The target is a DNA-binding transcriptional regulator of the ArsR family, from Thermomonosporaceae.

Target sequence: MPDQATGGPREAAQLGCGAAVEPPSEKLREFLKGLASEQRQQMLELFAGGVELTVGTVAERLGIGQSNASQQLALLRRGGLLTSRKDGKQVRYRVDTLAVERSLTELQNYLRTCCPPSDTGDG

Starting minibinder sequence: SIDEKEAIEIAEEIILNLIGKPLSLKEFKKFRKKFLSEPMSDENKKEAKELFDIYEKYLEKKQ

Predicted complex (target, then binder):
Amino acid sequence: MPDQATGGPREAAQLGCGAAVEPPSEKLREFLKGLASEQRQQMLELFAGGVELTVGTVAERLGIGQSNASQQLALLRRGGLLTSRKDGKQVRYRVDTLAVERSLTELQNYLRTCCPPSDTGDG
Amino acid sequence: SIDEKEAIEIAEEIILNLIGKPLSLKEFKKFRKKFLSEPMSDENKKEAKELFDIYEKYLEKKQ
């Protein structure tokens, strides 16, 4: 049953769009996967205001183990939601504003291509 | 599925975060066992296993 890869375009009718557009890029899919976790959404809230945090601080604030926190932070970086830098022996994370903006722009463009204004503006 | 280069980078990032230095193959196998023994969701364990399977093979090739 190949329902993972083949079902998405046919559900576009719920959004009022046809299914004629290209599927989202791999980057956009990884961005959406990064957001598709309640734990990771809560974790992102810690970075409000552009702060930089270490794995230890994140784990402490969420009351989770450092192994779990480290994995989740790395997955957020993979999705382009966070960026990291080395600071001696520590890795520090912060929101990757430019990568997030690019992903949101791609998502917006995907939807606009799916539902172009020219169909509604023919009047 | 995860790209091999990305999986290696993520695994090295996790090790740097938790240990602070690179690990030998023997040290990594011990680290991996402890990592997966900690409480976390089945989904998180599955993804960690995928990353660490790739990284372990990478370390084996480097010996």

Every structure and binding outcome described here is a computed prediction, not a measurement.

## Mutant 1: L18R

Q: The starting design is our baseline. What happens if L18R puts a positive charge in the binder's first helix?

A: The edit is predicted to weaken binding. Leucine rests against target Q66, S67 and S70. Arginine trades the snug contact with S67 for a hydrogen bond, which suggests that this polar patch nonetheless prefers a nonpolar cover.

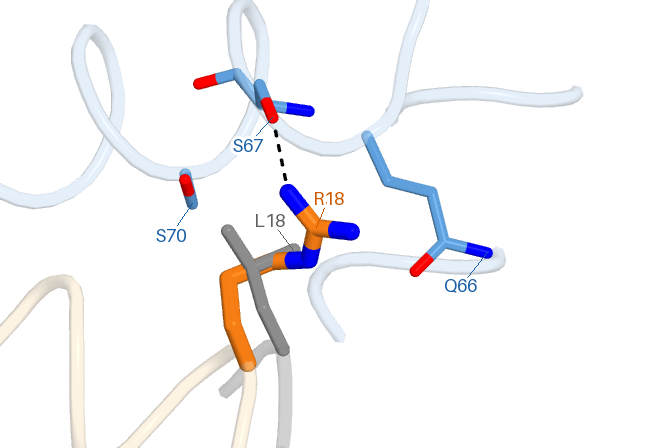
L18R beside target Q66, S67 and S70, with the old side chain gray, the new one orange and target residues blue. Each close-up shows one of several predicted models, with close polar atoms joined by dashes; the text goes by what most predictions agree on, which may be fewer bonds.

## Mutant 2: F35M

Q: How does F35M, swapping a ring for a flexible chain in the binder's second helix, fare?

A: Predicted binding weakens. Methionine keeps phenylalanine's contact with target S67 and also reaches Q71, so the local contacts do not explain the loss. The rigid ring may better support the binder's fold.

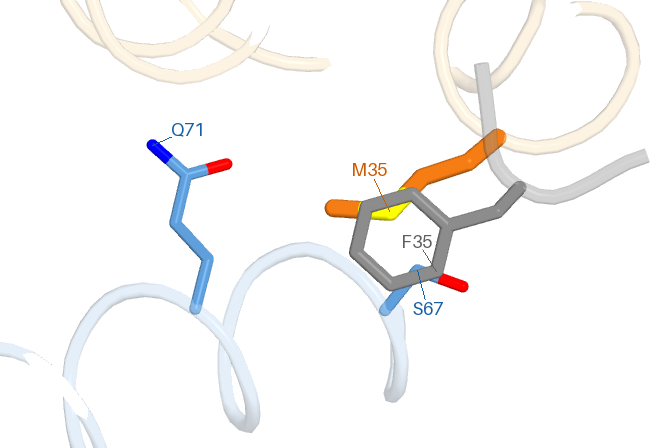
F35M with target S67 and Q71.

## Mutant 3: E38A

Q: E38A removes an acid from the loop after the binder's second helix. What follows?

A: Binding is predicted to stay about the same, and the baseline stands. Glutamate's hydrogen bond to target S67 gives way to a faint touch, so that bond seems to contribute little.

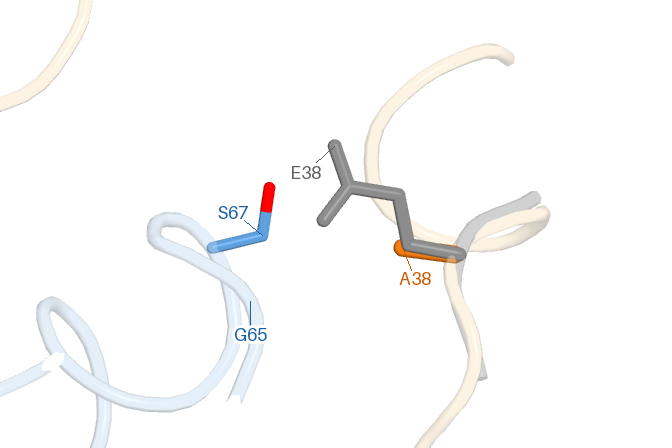
E38A near target G65 and S67.

## Mutant 4: F35K

Q: Back in the second helix, what does the charged edit F35K do?

A: It is predicted to weaken binding greatly. Lysine hydrogen-bonds to target S67 and Q71, where the ring simply lay against S67. Those bonds probably cannot repay the cost of losing the ring and partly burying a charge.

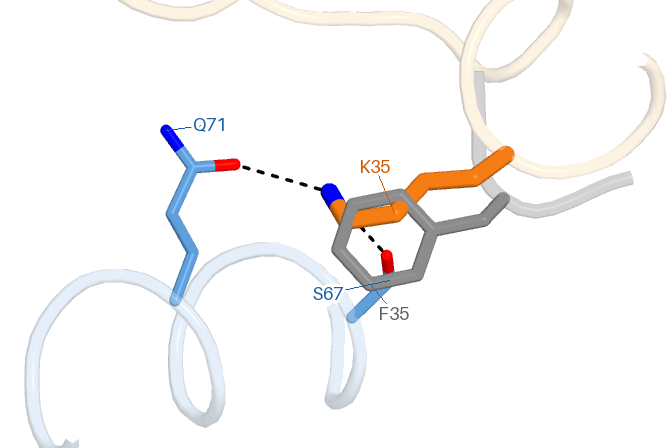
F35K facing target S67 and Q71.

## Mutant 5: I14L

Q: I14L moves a side-chain branch in the first helix. Does the target notice?

A: Yes, the edit is predicted to weaken binding. Isoleucine sits against target S70 and Q71, while leucine keeps only S70. Binder N44 also loses its hydrogen bonds to target N68 and Q72. The two side chains are isomers, so shape is the likely cause.

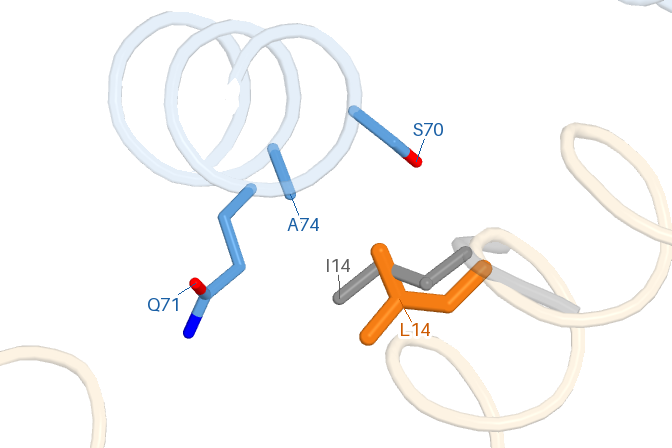
I14L among target S70, Q71 and A74.

## Mutant 6: I10T

Q: What about I10T, a smaller, more polar residue one turn earlier?

A: Weaker binding is predicted. Isoleucine leans on target R78, whereas threonine only grazes R78 and A74. Arginine has a hydrocarbon stem beneath its charged tip, and the larger nonpolar residue probably covers it better.

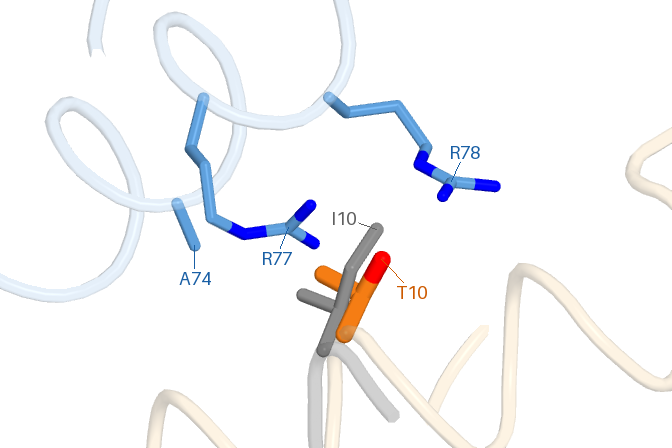
I10T with target A74, R77 and R78.

## Mutant 7: M40I

Q: M40I puts a branched residue in the loop before the binder's third helix. What do you expect?

A: This edit is predicted to weaken binding. Either residue contacts target N68, but binder N44 loses its hydrogen bond to target Q72, and binder N17 leaves target V91. Flexible methionine may let the surfaces settle together more easily.

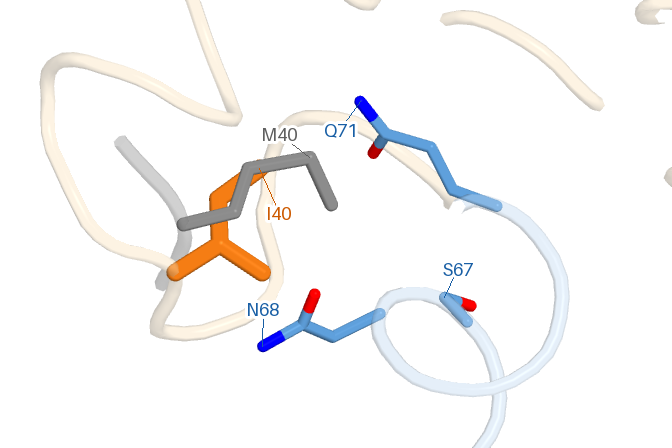
M40I near target S67, N68 and Q71.

## Mutant 8: L18I

Q: How does L18I, which keeps this first-helix position nonpolar, compare with the baseline?

A: Modelled binding weakens. Isoleucine still meets target S67 and S70 but loses Q66. Being nonpolar is apparently not enough, and leucine's branch, farther from the backbone, may span the patch better.

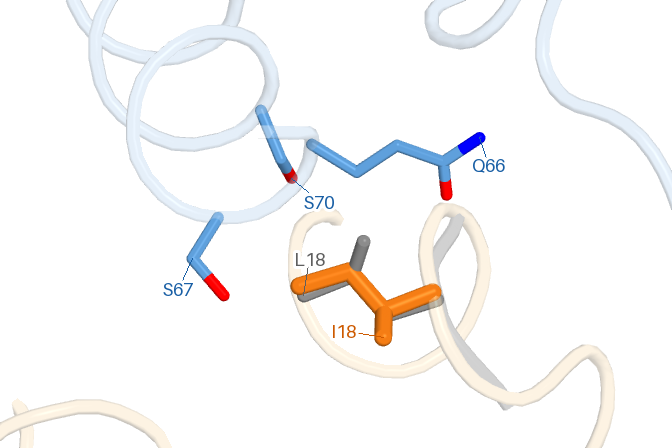
L18I beside target Q66, S67 and S70.

## Mutant 9: I14R

Q: What if I14R offers the target a long hydrogen-bond donor from the first helix?

A: That is predicted to weaken binding. Arginine bonds to target Q71 but gives up isoleucine's close fit against S70 and Q71. As with leucine here, binder N44 loses its bonds to target N68 and Q72, suggesting that isoleucine helps seat the wider interface.

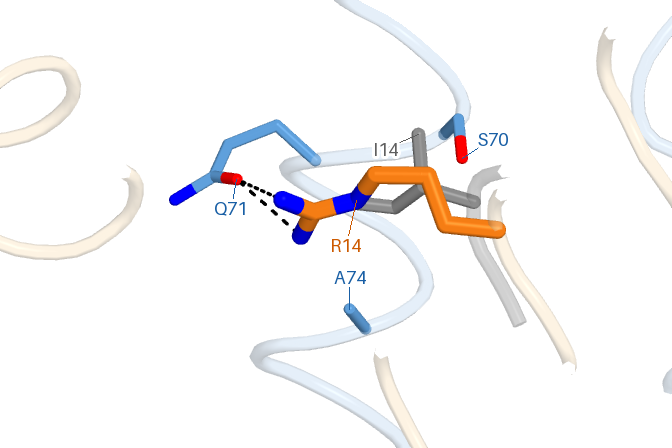
I14R with target S70, Q71 and A74.

## Mutant 10: E6A

Q: E6A trims an acid near the start of the first helix. Which way does it go?

A: It is predicted to strengthen binding, and this mutant becomes the baseline. Glutamate lay against target R78, which alanine scarcely reaches, and binder E9 now forms a salt bridge with that arginine. In several earlier mutants, binder E6 sits close to target E30, so relief of charge repulsion is a plausible reason.

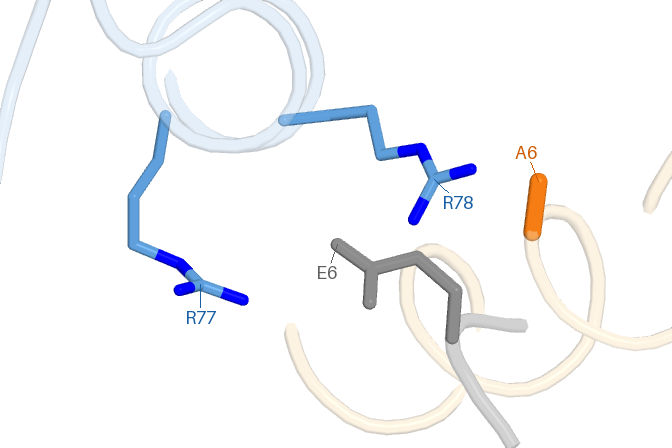
E6A near target R77 and R78.

## Mutant 11: L16E

Q: With E6A carried forward, what comes of adding an acid late in the first helix through L16E?

A: Predicted binding is essentially unchanged, so the edit is not kept. In this baseline, leucine has no lasting contact with the target. Glutamate gains a salt bridge to target K86, but water may compete too well for the pair to add much.

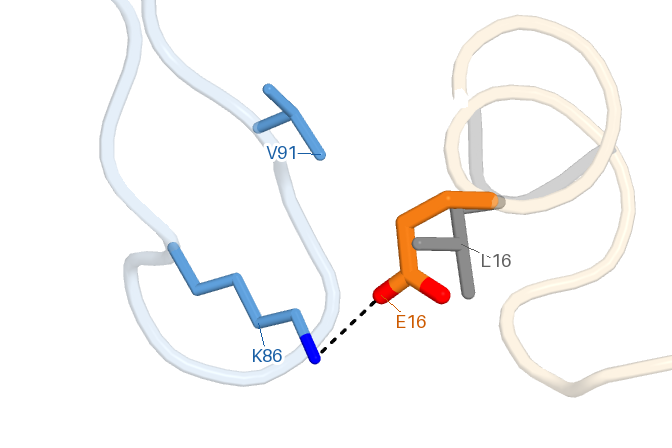
L16E with target K86 and V91.

## Mutant 12: L18E

Q: And an acid two residues along, L18E?

A: Here the edit is predicted to weaken binding. Glutamate touches and hydrogen-bonds to target S70 but abandons Q66 and S67. Of the residues tried here, only leucine fits closely against the whole patch, which may be its advantage.

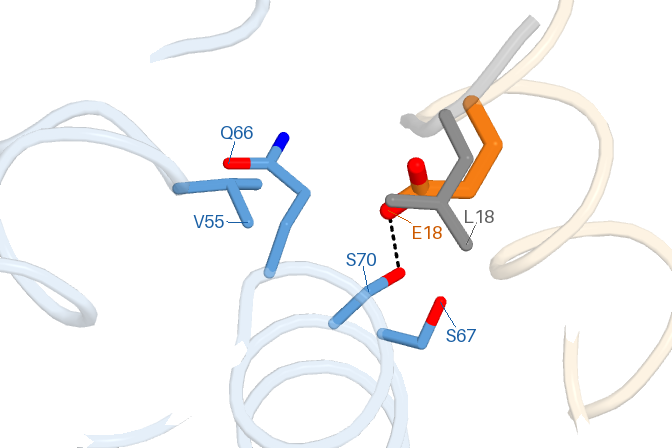
L18E among target V55, Q66, S67 and S70.

## Mutant 13: I2F

Q: What does I2F, an aromatic ring in the binder's opening loop, do?

A: It is predicted to strengthen binding and joins E6A in the baseline. Isoleucine had no stable partner in the previous baseline, while phenylalanine reaches target L75, probably shielding nonpolar surface from water. Binder E47 also gains a hydrogen bond to target Q71.

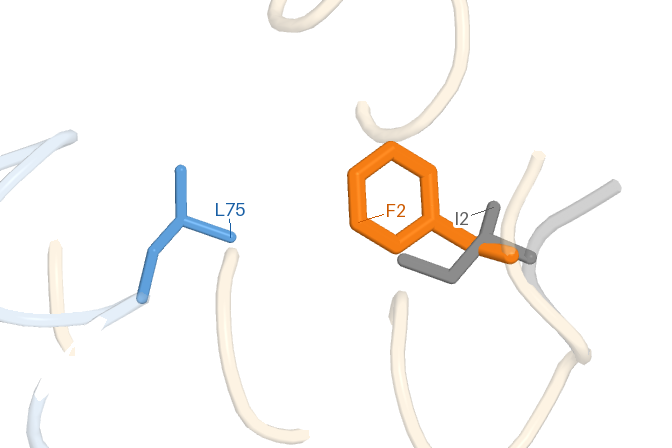
I2F beside target L75.

## Mutant 14: A6N

Q: A6N gives the first helix a neutral, polar side chain. What is the result?

A: Little change in binding is predicted, and alanine stays. Where alanine only brushes target R78, asparagine rests on it and hydrogen-bonds to both R78 and E30. These bonds may merely replace ones to water, and the tie fits the idea that losing the acid is what matters.

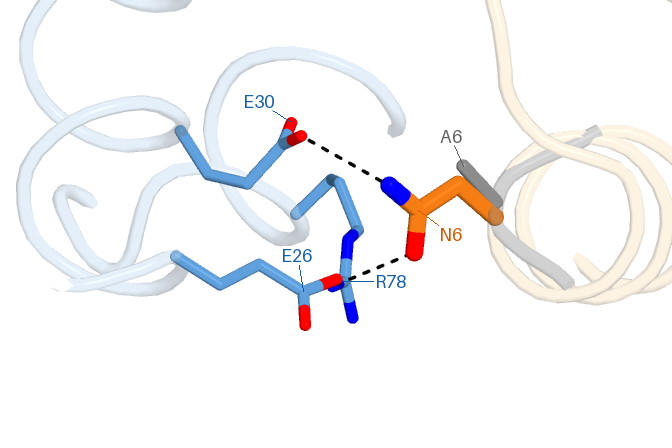
A6N with target E26, E30 and R78.

## Mutant 15: A48L

Q: What happens when A48L adds nonpolar bulk to the third helix?

A: Binding is predicted to weaken sharply. Leucine presses on target Q71, which alanine hardly meets. Meanwhile binder I10 loses target L75, binder M40 loses target N68, and binder N44 loses a hydrogen bond to target Q39. The extra bulk probably props the interface apart.

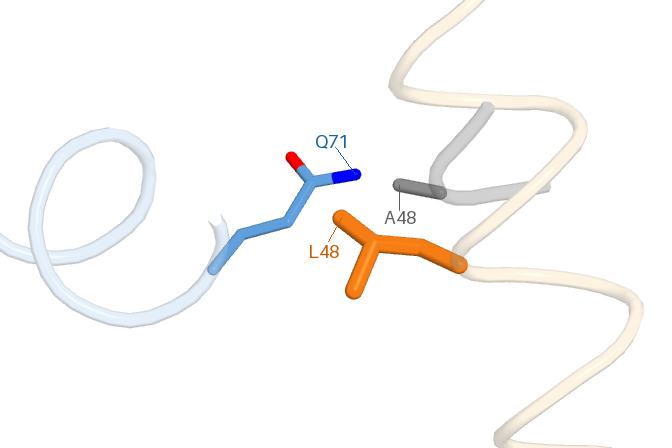
A48L facing target Q71.

## Mutant 16: E38D

Q: E38D shortens the acid in the loop after the second helix. Does length matter?

A: Predicted binding holds roughly level, and the baseline keeps glutamate. Aspartate retains the hydrogen bond to target S67 and also nestles against it. Together with the alanine result, this suggests a tolerant position.

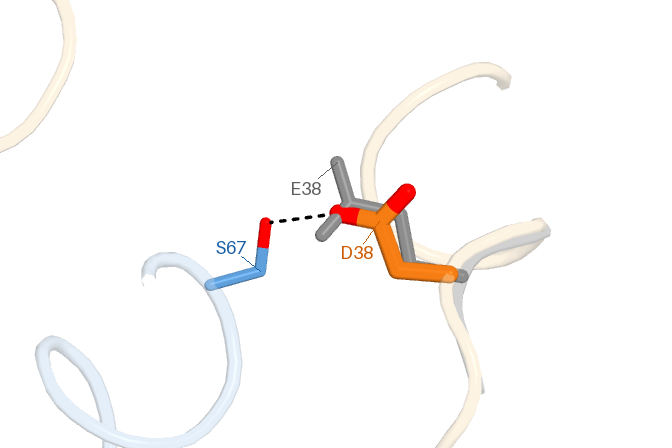
E38D next to target S67.

## Mutant 17: A6Y

Q: How does a large ring early in the first helix, A6Y, fare?

A: It is predicted to weaken binding. Tyrosine goes well beyond alanine's light touch on target R78, spreading over E30, K33, L75 and R78, but binder F2 loses target L75. The two rings may be competing for the same surface.

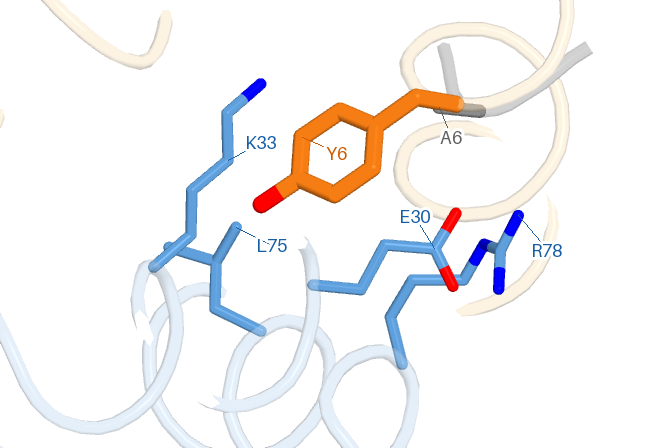
A6Y among target E30, K33, L75 and R78.

## Mutant 18: N17L

Q: N17L replaces a first-helix amide with a hydrocarbon of similar size. What is your guess?

A: Binding is predicted to remain much the same, so asparagine stays. It touches target V55 and Y93 and hydrogen-bonds to S70 and Y93. Leucine instead lies against target S70, V91 and Y93, apparently making up in nonpolar contact what it loses in bonds.

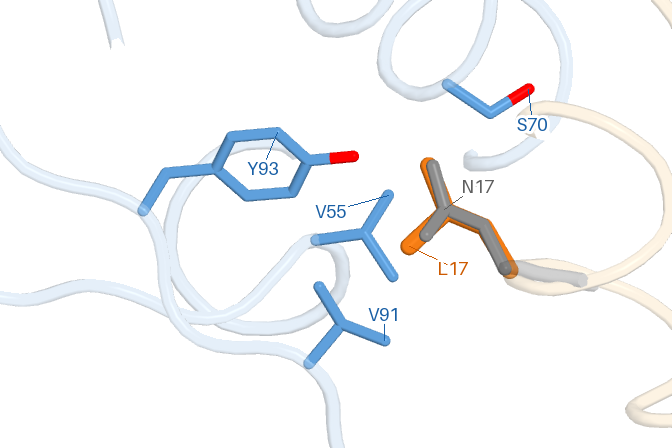
N17L with target V55, S70, V91 and Y93.

## Mutant 19: E13T

Q: What does E13T, a short neutral residue in the middle of the first helix, do?

A: The edit is predicted to strengthen binding and enters the baseline. Threonine keeps the contact with target A74 but gives up glutamate's salt bridge to R77 and hydrogen bond to Y93. New hydrogen bonds link the backbone of binder I14 to target S70, and binder N17 to the backbone of that serine. The smaller side chain may let the helix sit closer.

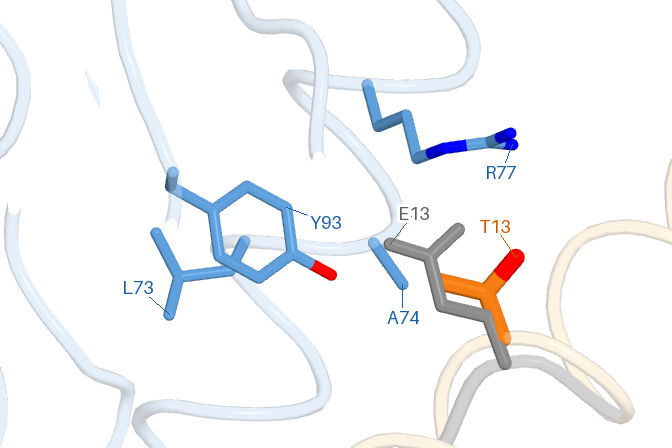
E13T near target L73, A74, R77 and Y93.

## What this target wants

The best design carries I2F, E6A and E13T, which together are predicted to strengthen binding greatly over the start.

Final sequence: SFDEKAAIEIAETIILNLIGKPLSLKEFKKFRKKFLSEPMSDENKKEAKELFDIYEKYLEKKQ

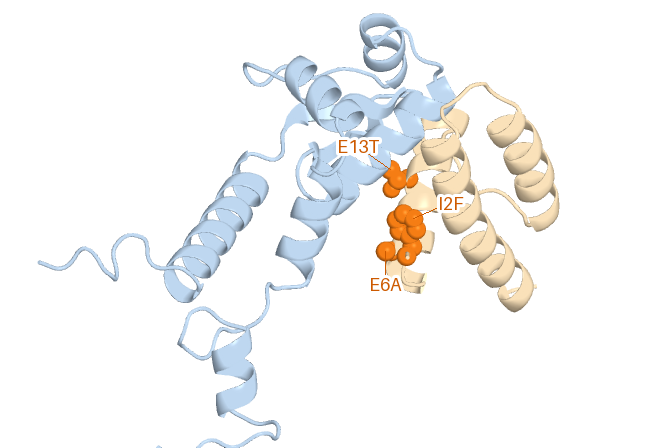
The final complex, with the target pale blue, the binder pale orange and the side chains changed by I2F, E6A and E13T as orange spheres.

The predictions favor well-fitted nonpolar side chains on a largely polar target surface. In the binder's first helix, that means I10 against target L75 and R78, I14 against target Q71, and L18 across target Q66, S67 and S70. Binder F35 and M40 cover target S67 and N68, respectively, and a ring at binder position 2 extends the interface at target L75. Shape appears to matter, since even conservative edits at binder positions 14, 18, 35 and 40 weaken predicted binding.

Small, neutral residues are favored at binder positions 6 and 13, and alanine over leucine at 48. Binder N17 and N44 supply hydrogen bonds, although leucine serves about as well at 17 and N44 is never edited. Binder positions 16 and 38 tolerate the edits tried.

The predictions argue against charges at binder positions 14, 18 and 35, a small polar residue at 10, and bulk at 6 or 48. An added hydrogen bond or salt bridge is no guarantee of stronger predicted binding, particularly when it costs a close nonpolar fit.